# Side-chain replacements in a nanobody directed at a bacterial PH domain-containing protein

A phenylalanine, set in a strand between an isoleucine and a pair of leucines, was the most distinctive residue of the site examined here. It belonged to the target, a PH domain-containing protein from the Bacteroidota/Chlorobiota group. All structures were modelled, so every effect on binding is a prediction rather than a measurement.

Target sequence: MADESEQEYQAWQEDIQYLVDVLKESFESTDASYYQDDLNNILYVELEGLDDYSDEEITEIAKPILEELDLDFEDIFLLPKNV

Starting nanobody: EVQLVESGGGLVQPGRSLTLSCAASGFTVSDYLMGWYRQAPGKQRELVALIFGDSPFIADSVKGRFTISRDNAKNSIYLQMNSLRPEDTALYYCAKFRIVSSTGNIIAAYYWGQGTQVTVSS

Folding the sequences together gives this model.
Amino acid sequence: MADESEQEYQAWQEDIQYLVDVLKESFESTDASYYQDDLNNILYVELEGLDDYSDEEITEIAKPILEELDLDFEDIFLLPKNV
Amino acid sequence: EVQLVESGGGLVQPGRSLTLSCAASGFTVSDYLMGWYRQAPGKQRELVALIFGDSPFIADSVKGRFTISRDNAKNSIYLQMNSLRPEDTALYYCAKFRIVSSTGNIIAAYYWGQGTQVTVSS
């Protein structure tokens, strides 16, 4: 019971890390990190270099990634890192 | 048209409190992700707090000491800083983020105020 819940949590964390890794690579970022707000089910992803992209470019790069992975967050926010 | 004006900074002794204010114009603060960042001399700017709707997020480095709030009538957000320490010394910036939504929510552009200086020294 606890092992099954722990395995589900670990798989969920691996899915988040995979999303962050794909975003980092797609934005050619040198440093990425994330924060979870579990109470509100929000994911914040910080990406170094994000502020070099226009809104349109960010959408074109990120949207298909977010749609493919379809993680169950209320909101996913991409934030510039070291601004 | 979009303007963010920070205020409330100053010189304070360790252990004291300050409230920073960010008055916004040109948009409605409740419609956007808003936040506070800070930058100490010689360091990179770091996230302090975010607020979206009624959902605050506080960075670990200040959790338990700082809180963020919004006053829709004044179109403003606030940072309540308690138990201030010398390492909290920094220029504090208010930030507005644009939300670009698809099936997930995407933040694209942001605007900064000019900052308000907080100095914690005995």
């Amino acid at each position: 019971m606890a092992d099954e819940s722990e395995q589900e949590y670990q798989a969920w964390q691996e899915d988040i890390q995979y999303l962050v890794d794909v975003l980092k690579e797609s934005f050619e970022s040198t440093d990425a990190s994330y924060y979870q707000d579990d109470l509100n089910n929000i994911l914040y992803v910080e990406l170094e270099g994000l502020d070099d992209y226009s809104d349109e470019e960010i959408t074109e790069i990120a949207k298909p990634i977010l749609e493919e992975l379809d993680l169950d967050f209320e909101d996913i926010f991409l934030l510039p890192k070291n601004v | 048209e979009v303007q963010l004006v920070e205020s409330g900074g100053g010189l304070v002794q360790p252990g004291r409190s300050l409230t920073l204010s960010c008055a916004a114009s040109g948009f409605t603060v409740s419609d956007y992700l808003m936040g506070w960042y800070r930058q100490a001399p010689g360091k990179q700017r770091e996230l302090v707090a975010l607020i979206f709707g009624d959902s605050p997020f506080i960075a670990d480095s200040v959790k338990g000491r700082f809180t963020i709030s919004r006053d829709n009538a004044k179109n403003s957000i606030y940072l309540q800083m308690n138990s201030l320490r010398p390492e909290d010394t920094a220029l504090y910036y208010c930030a507005k983020f644009r939300i670009v939504s698809s099936t997930g929510n995407i933040i694209a552009a942001y605007y900064w105020g000019q900052g308000t200086q907080v100095t914690v020294s005995s």

Residues are numbered sequentially along each chain, without an antibody numbering scheme. Each step was made from, and compared with, the best design up to that point, called the current lead. The first of these, the starting nanobody, could not be placed reliably on the target.

## Step 1: F52Y

The replacement F52Y in the binder's CDR2 left predicted binding unchanged. It added a hydroxyl to the aromatic ring, but neither version had a dependable pose from which contacts could be read. The starting design remained the current lead.

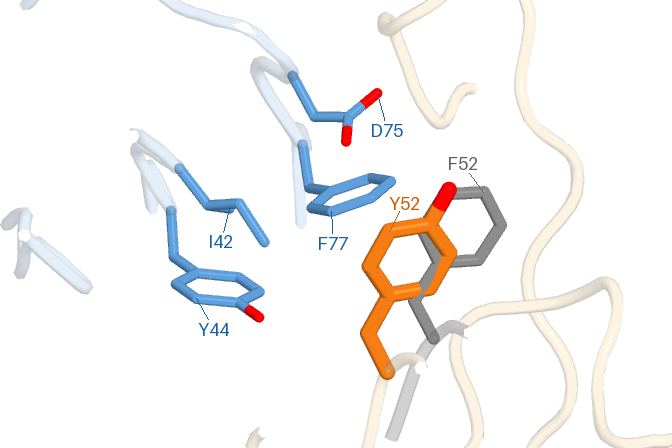
F52Y, with the old side chain in gray, the new one in orange, and target residues Ile42, Tyr44, Asp75 and Phe77 in blue. Only one of the repeated predictions is pictured each time, with dashes for its possible hydrogen bonds; the text counts only contacts that most of the models share.

## Step 2: I107S

With I107S in CDR3, predicted binding was again about the same. Exchanging a branched hydrocarbon for a small polar side chain left the nanobody's placement unresolved, and the replacement was not kept.

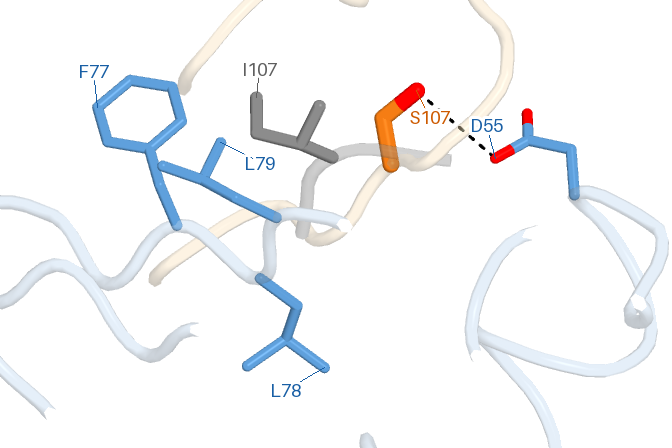
I107S beside target residues Asp55, Phe77, Leu78 and Leu79.

## Step 3: F57V + I106F + Y110M

When F57V + I106F + Y110M was introduced, the modelled interface improved, and the variant became the current lead. A well-defined pose emerged. In CDR2, Val57 lay against the target's strand residues Tyr35, Asp37 and Tyr44. In CDR3, Phe106 nestled among the target's Ile58, Thr59, Ala62, Lys63, Leu66 and Leu78, while Met110 rested on target Pro80.

An aromatic ring plausibly suited the largely nonpolar surface between helix and strand, although no single replacement could be credited.

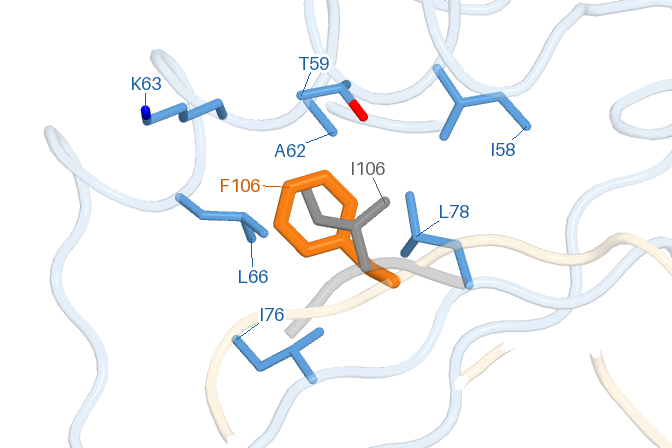
I106F among target residues Ile58, Thr59, Ala62, Lys63, Leu66, Ile76 and Leu78.

## Step 4: D54P + F106W + I107R

D54P + F106W + I107R was predicted to weaken binding greatly and was discarded. In the current lead, Phe106 had been well packed, whereas Asp54 only grazed target Asn40 and Ile107 only grazed target Leu78. The variant had no reliable placement. Proline's rigidity, tryptophan's bulk or arginine's length and charge could each have been responsible.

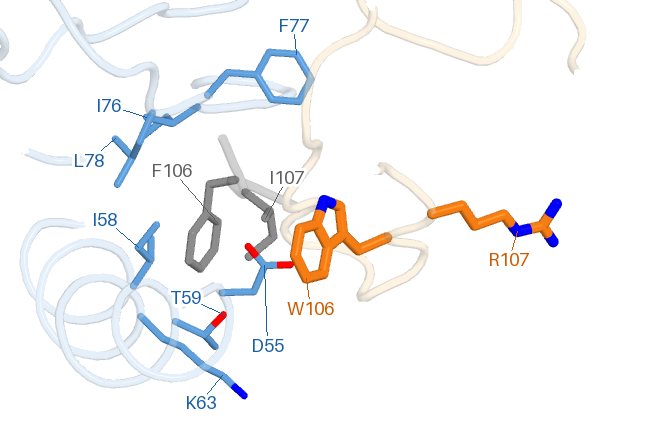
F106W and I107R, overlaid on the earlier design's pose, with target residues including Asp55, Ile58, Thr59 and Leu78.

## Step 5: N105G + F106I

After N105G + F106I, predicted binding was unchanged, so the current lead stood. Binder position 105 stayed at the margin of the interface. Ile106 gave up the ring's broad packing but formed a backbone-to-backbone hydrogen bond with target Ile76, and binder Ile107 settled against target Leu78. These strand contacts, perhaps permitted by the flexible glycine, may have offset the loss.

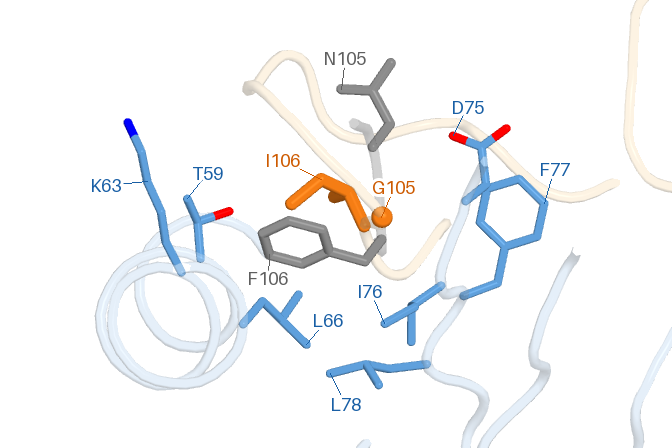
F106I and N105G with target residues including Leu66, Asp75, Ile76 and Leu78.

## Step 6: V57F + F106I

The variant V57F + F106I was expected to be a weaker binder and was set aside. It altered two well-packed binder residues, and the pose became uncertain. Because Ile106 had been tolerated in step 5, the likelier cause was Phe57 crowding the target's Tyr35 and Tyr44. That inference was tentative, since step 5 had also included Gly105.

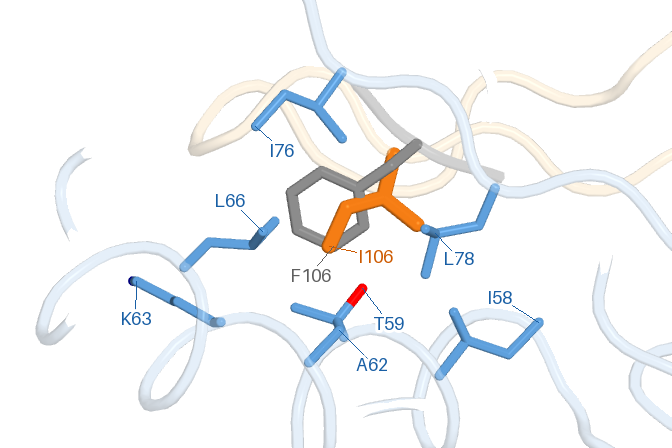
F106I facing target residues including Ile58, Ala62, Leu66 and Leu78.

## Step 7: L50Y + F106N

L50Y + F106N made no appreciable difference to predicted binding and was not adopted. Binder Tyr50 kept the leucine's packing on target Tyr44 and Leu79 and also reached target Glu46, with a hydrogen bond. Asn106, by contrast, merely brushed target Thr59.

Framework contacts shifted too: binder Tyr37 and Leu47 gained hydrogen bonds to the target backbone at Pro80 and Lys81, while binder Gln44 lost its bond to target Asn82. Gains and losses apparently balanced.

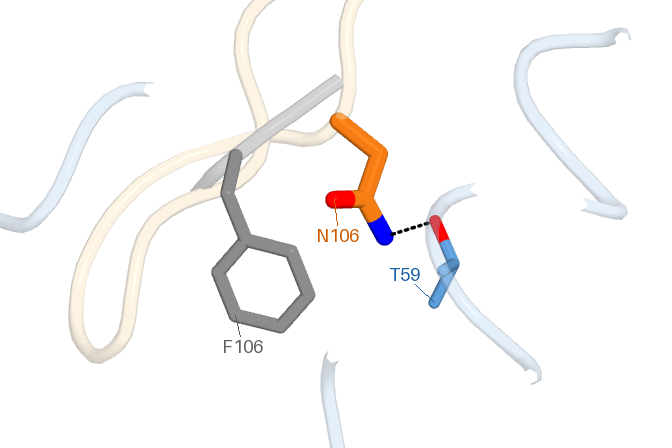
F106N near target Thr59, with the old binder overlaid on the new pose.

## Step 8: I107R + A109Y

Predicted binding was sharply reduced by I107R + A109Y, and neither replacement was retained. Binder Ile107 and Ala109 had made only glancing contact with target Leu78 and Asp55, respectively, yet enlarging both left no trustworthy pose. This part of CDR3 may have had little spare room. Arg107 had also been present when the pose dissolved in step 4, but it was never tested alone.

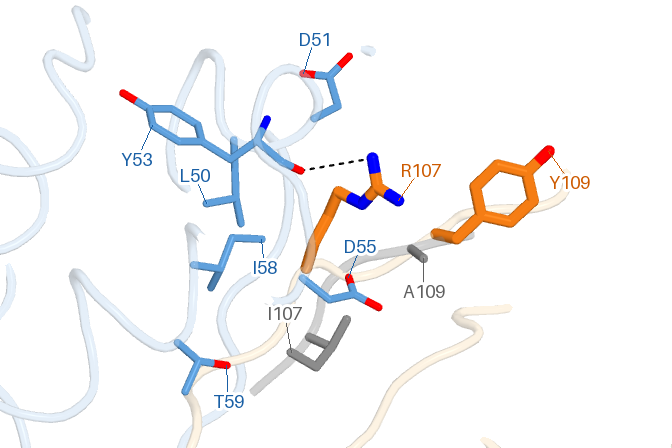
I107R and A109Y with target residues Leu50, Asp51, Tyr53, Asp55, Ile58 and Thr59.

## Step 9: F52Y + I58Y

The CDR2 pair F52Y + I58Y was predicted to strengthen binding and was carried forward. Binder Tyr52 preserved the backbone hydrogen bond to target Asn40 and the packing on target Ile42, but no longer lay against target Phe77. Binder Tyr58, like the isoleucine before it, scarcely reached target Tyr35. The contacts did not explain the gain.

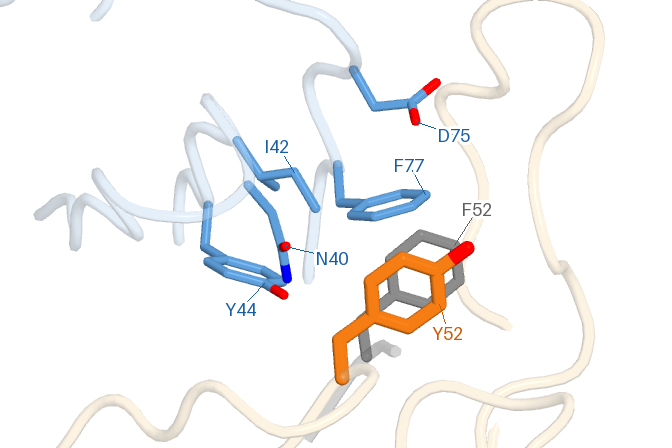
F52Y with target residues Asn40, Ile42, Tyr44, Asp75 and Phe77.

## Step 10: I107S

With I107S, predicted binding was improved, and the serine joined the current lead. Ile107 had by now been leaning on target Ile58, whereas Ser107 sat against target Asp55 and hydrogen-bonded to it, as suits a hydroxyl beside a carboxylate. Binder Ala108 gained packing on target Leu50 and Pro80, and binder Leu33 on target Phe77, although other contacts lapsed, including the bond from Tyr52 to target Asn40.

The same replacement had been neutral in step 2, which suggested that its value depended on a pose already being established.

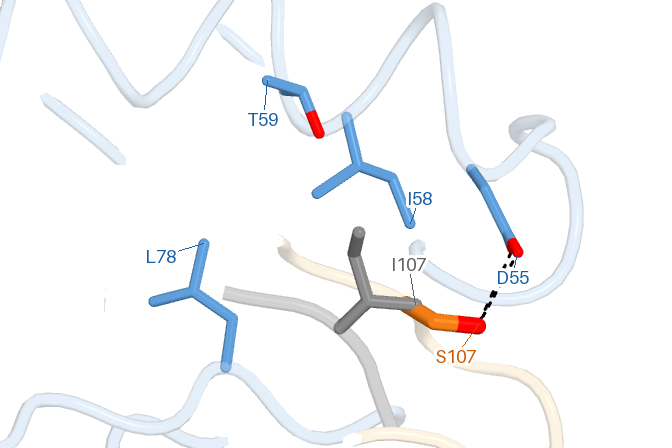
I107S with target residues Asp55, Ile58, Thr59 and Leu78.

## Step 11: Y58V + F106L

Under Y58V + F106L, the modelled interface deteriorated markedly, and the current lead was kept. Leu106 still met target Leu66 and Leu78 but fell short of Ile58 and Ala62 on the target helix. Binder Val58 lost the tyrosine's faint contact with target Tyr35, and binder Ala108 parted from target Pro80. Poorer coverage of the helix was a plausible cause, though the two replacements were not separated.

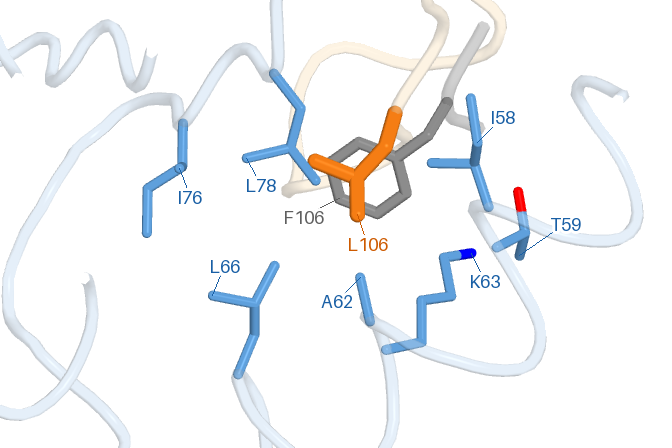
F106L among target residues including Ile58, Ala62, Leu66 and Leu78.

## Step 12: P56I + R98T

P56I + R98T gave a design expected to be a stronger binder, which became the current lead. Binder Arg98 had formed a salt bridge with target Asp55, whereas Thr98 made no lasting contact, so that ion pair was evidently dispensable. Ile56 only skimmed target Asp37, but its neighbour Ser55 gained packing on target Asn40 and a hydrogen bond to target Tyr44. Removing the proline may have let CDR2 settle more closely.

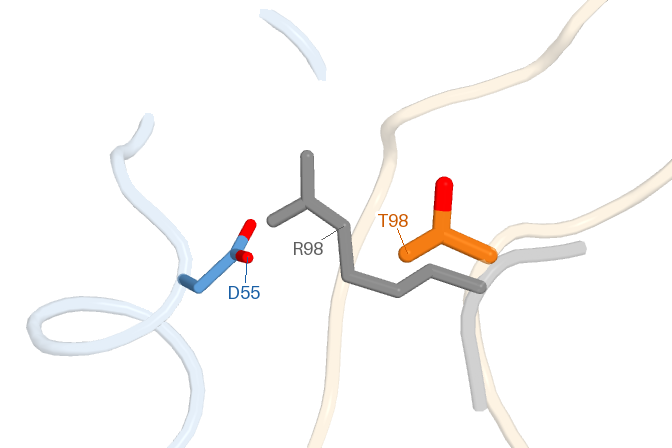
R98T beside target Asp55.

## Step 13: G104R + S107V

G104R + S107V reduced predicted binding and was dropped. Where the glycine had hardly met target Thr59, Arg104 formed a salt bridge with target Asp70 and a hydrogen bond to the backbone of target Leu71. Val107, however, had no hydroxyl to offer target Asp55, and binder Ala108 left target Leu50 and Asp51. The new polar contacts seemingly did not repay these losses.

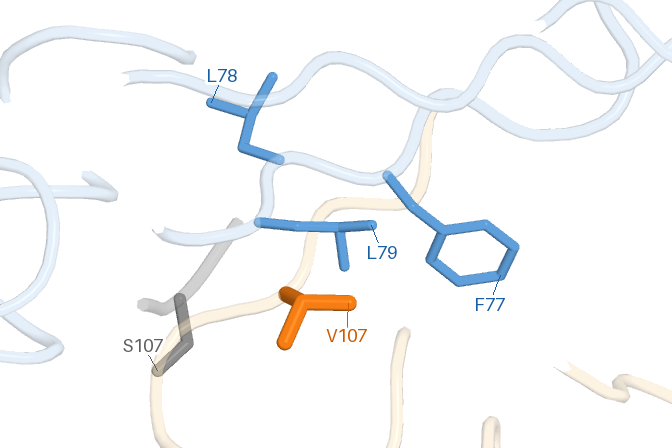
S107V with target residues Phe77, Leu78 and Leu79, the old binder overlaid on the new pose.

## Step 14: L50Y + D54H + V57I

The combination L50Y + D54H + V57I was predicted to weaken binding substantially and went no further. Binder Tyr50 again hydrogen-bonded to target Glu46, and Ile57 kept the valine's contacts, but His54 lost the backbone hydrogen bond to target Asn40.

Although unedited, CDR3 also rearranged: Asn105 and Ser107 paired with the target backbone at Ile76 and Leu78, while Ser107 released target Asp55. The cost may thus have arisen in either loop.

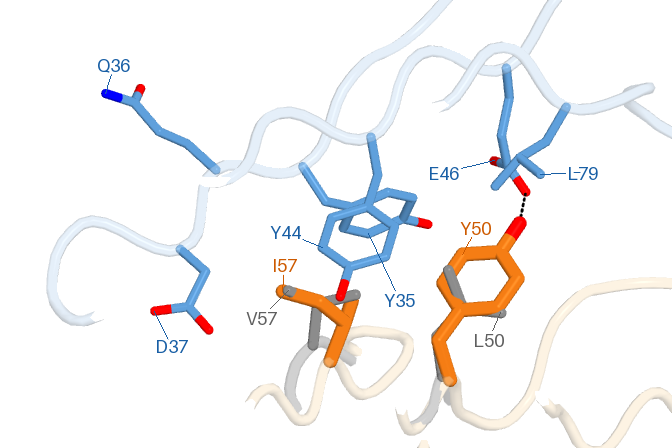
V57I and L50Y with target residues including Tyr35, Tyr44, Glu46 and Leu79.

## Step 15: V57M + F106I

With V57M + F106I, the design was expected to be a far weaker binder, leaving the current lead in place. Met57 retained contact with target Tyr35 and Tyr44, but Ile106 reached only target Leu66 and Leu78, abandoning the target's Ile58, Thr59 and Ala62. Binder Gln44 also lost its hydrogen bond to target Asn82. The resemblance to step 11 pointed to the missing ring, without excluding an effect of methionine.

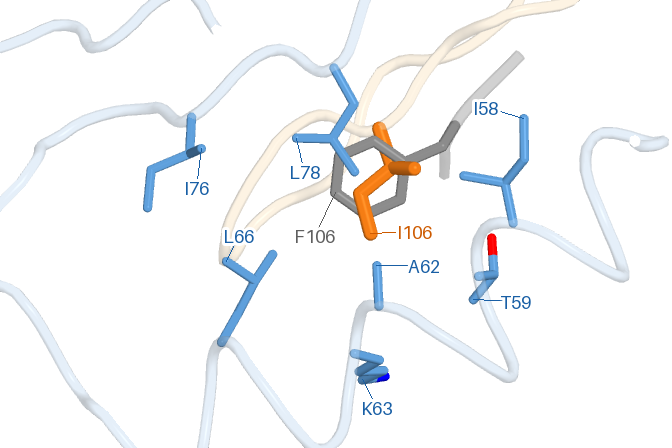
F106I with target residues including Ile58, Thr59, Ala62, Leu66 and Leu78.

## Step 16: S102H + A108I

After S102H + A108I, the modelled interface deteriorated severely, and the pair was rejected. Binder position 102 merely traded a slight contact with target Asp75 for one with target Lys63. Ala108 had fitted against the target's Leu50, Asp51 and Pro80, whereas Ile108 lay on target Asp55 and Ile58, and binder Ser107 lost its bond to that aspartate. The larger side chain probably did not fit the alanine's niche.

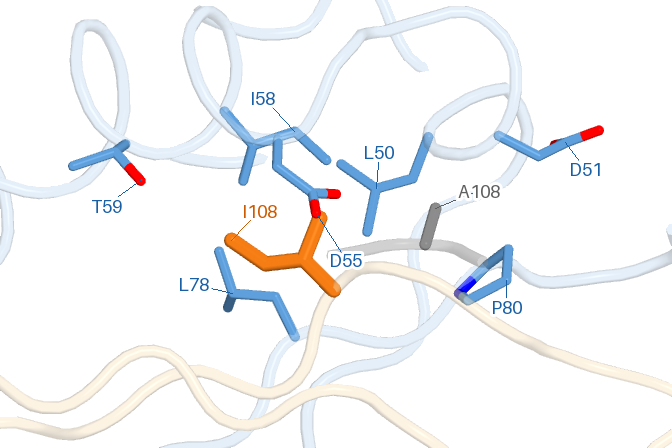
A108I with target residues including Leu50, Asp51, Asp55, Ile58 and Pro80.

## The final design and the preferences of the site

The best design was that of step 12, which carried F52Y + P56I + F57V + I58Y + R98T + I106F + I107S + Y110M. Its interface was modelled with confidence, and it was expected to be a far stronger binder than the starting nanobody.

Final sequence: EVQLVESGGGLVQPGRSLTLSCAASGFTVSDYLMGWYRQAPGKQRELVALIYGDSIVYADSVKGRFTISRDNAKNSIYLQMNSLRPEDTALYYCAKFTIVSSTGNFSAAMYWGQGTQVTVSS

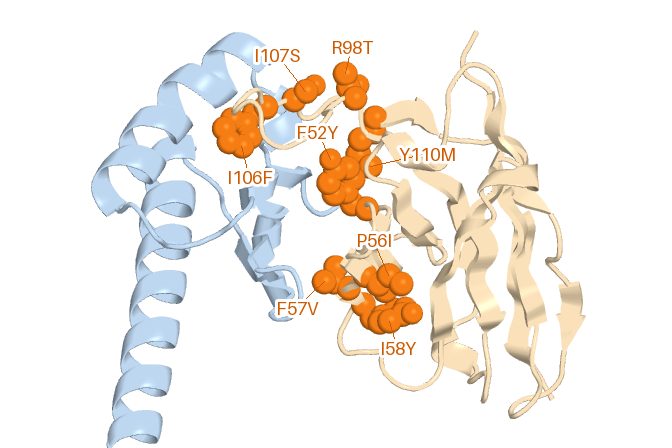
The final complex, with the target in pale blue, the binder in pale orange and the side chains that differ from the start as orange spheres.

In CDR3, the predictions favored a phenylalanine at 106 spanning the target's helix and Leu78, a small hydrogen-bond donor at 107 facing target Asp55, and an alanine at 108, with Met110 on target Pro80. Only the benefit of Ser107 was isolated by a single replacement. Loss of the ring at 106 was tolerated only in an earlier lead, alongside other replacements and new hydrogen bonds.

On the target's strands, the favored design placed a compact Val57 against target Tyr35 and Tyr44, a polar Ser55 by target Asp37 and Tyr44, and binder Leu33, Tyr52 and Ile99 around the distinctive target Phe77. Framework residues Tyr37, Gln44, Arg45 and Trp112 held the target's terminal Asn82 and Val83.

The predictions disfavored combinations that put bulkier side chains at binder positions 57 or 107 to 109 and, once Ser107 was present, those that shrank Phe106 or broke the serine's bond to target Asp55. An added salt bridge or hydrogen bond was no assurance of better predicted binding when the close fit of CDR3 was disturbed.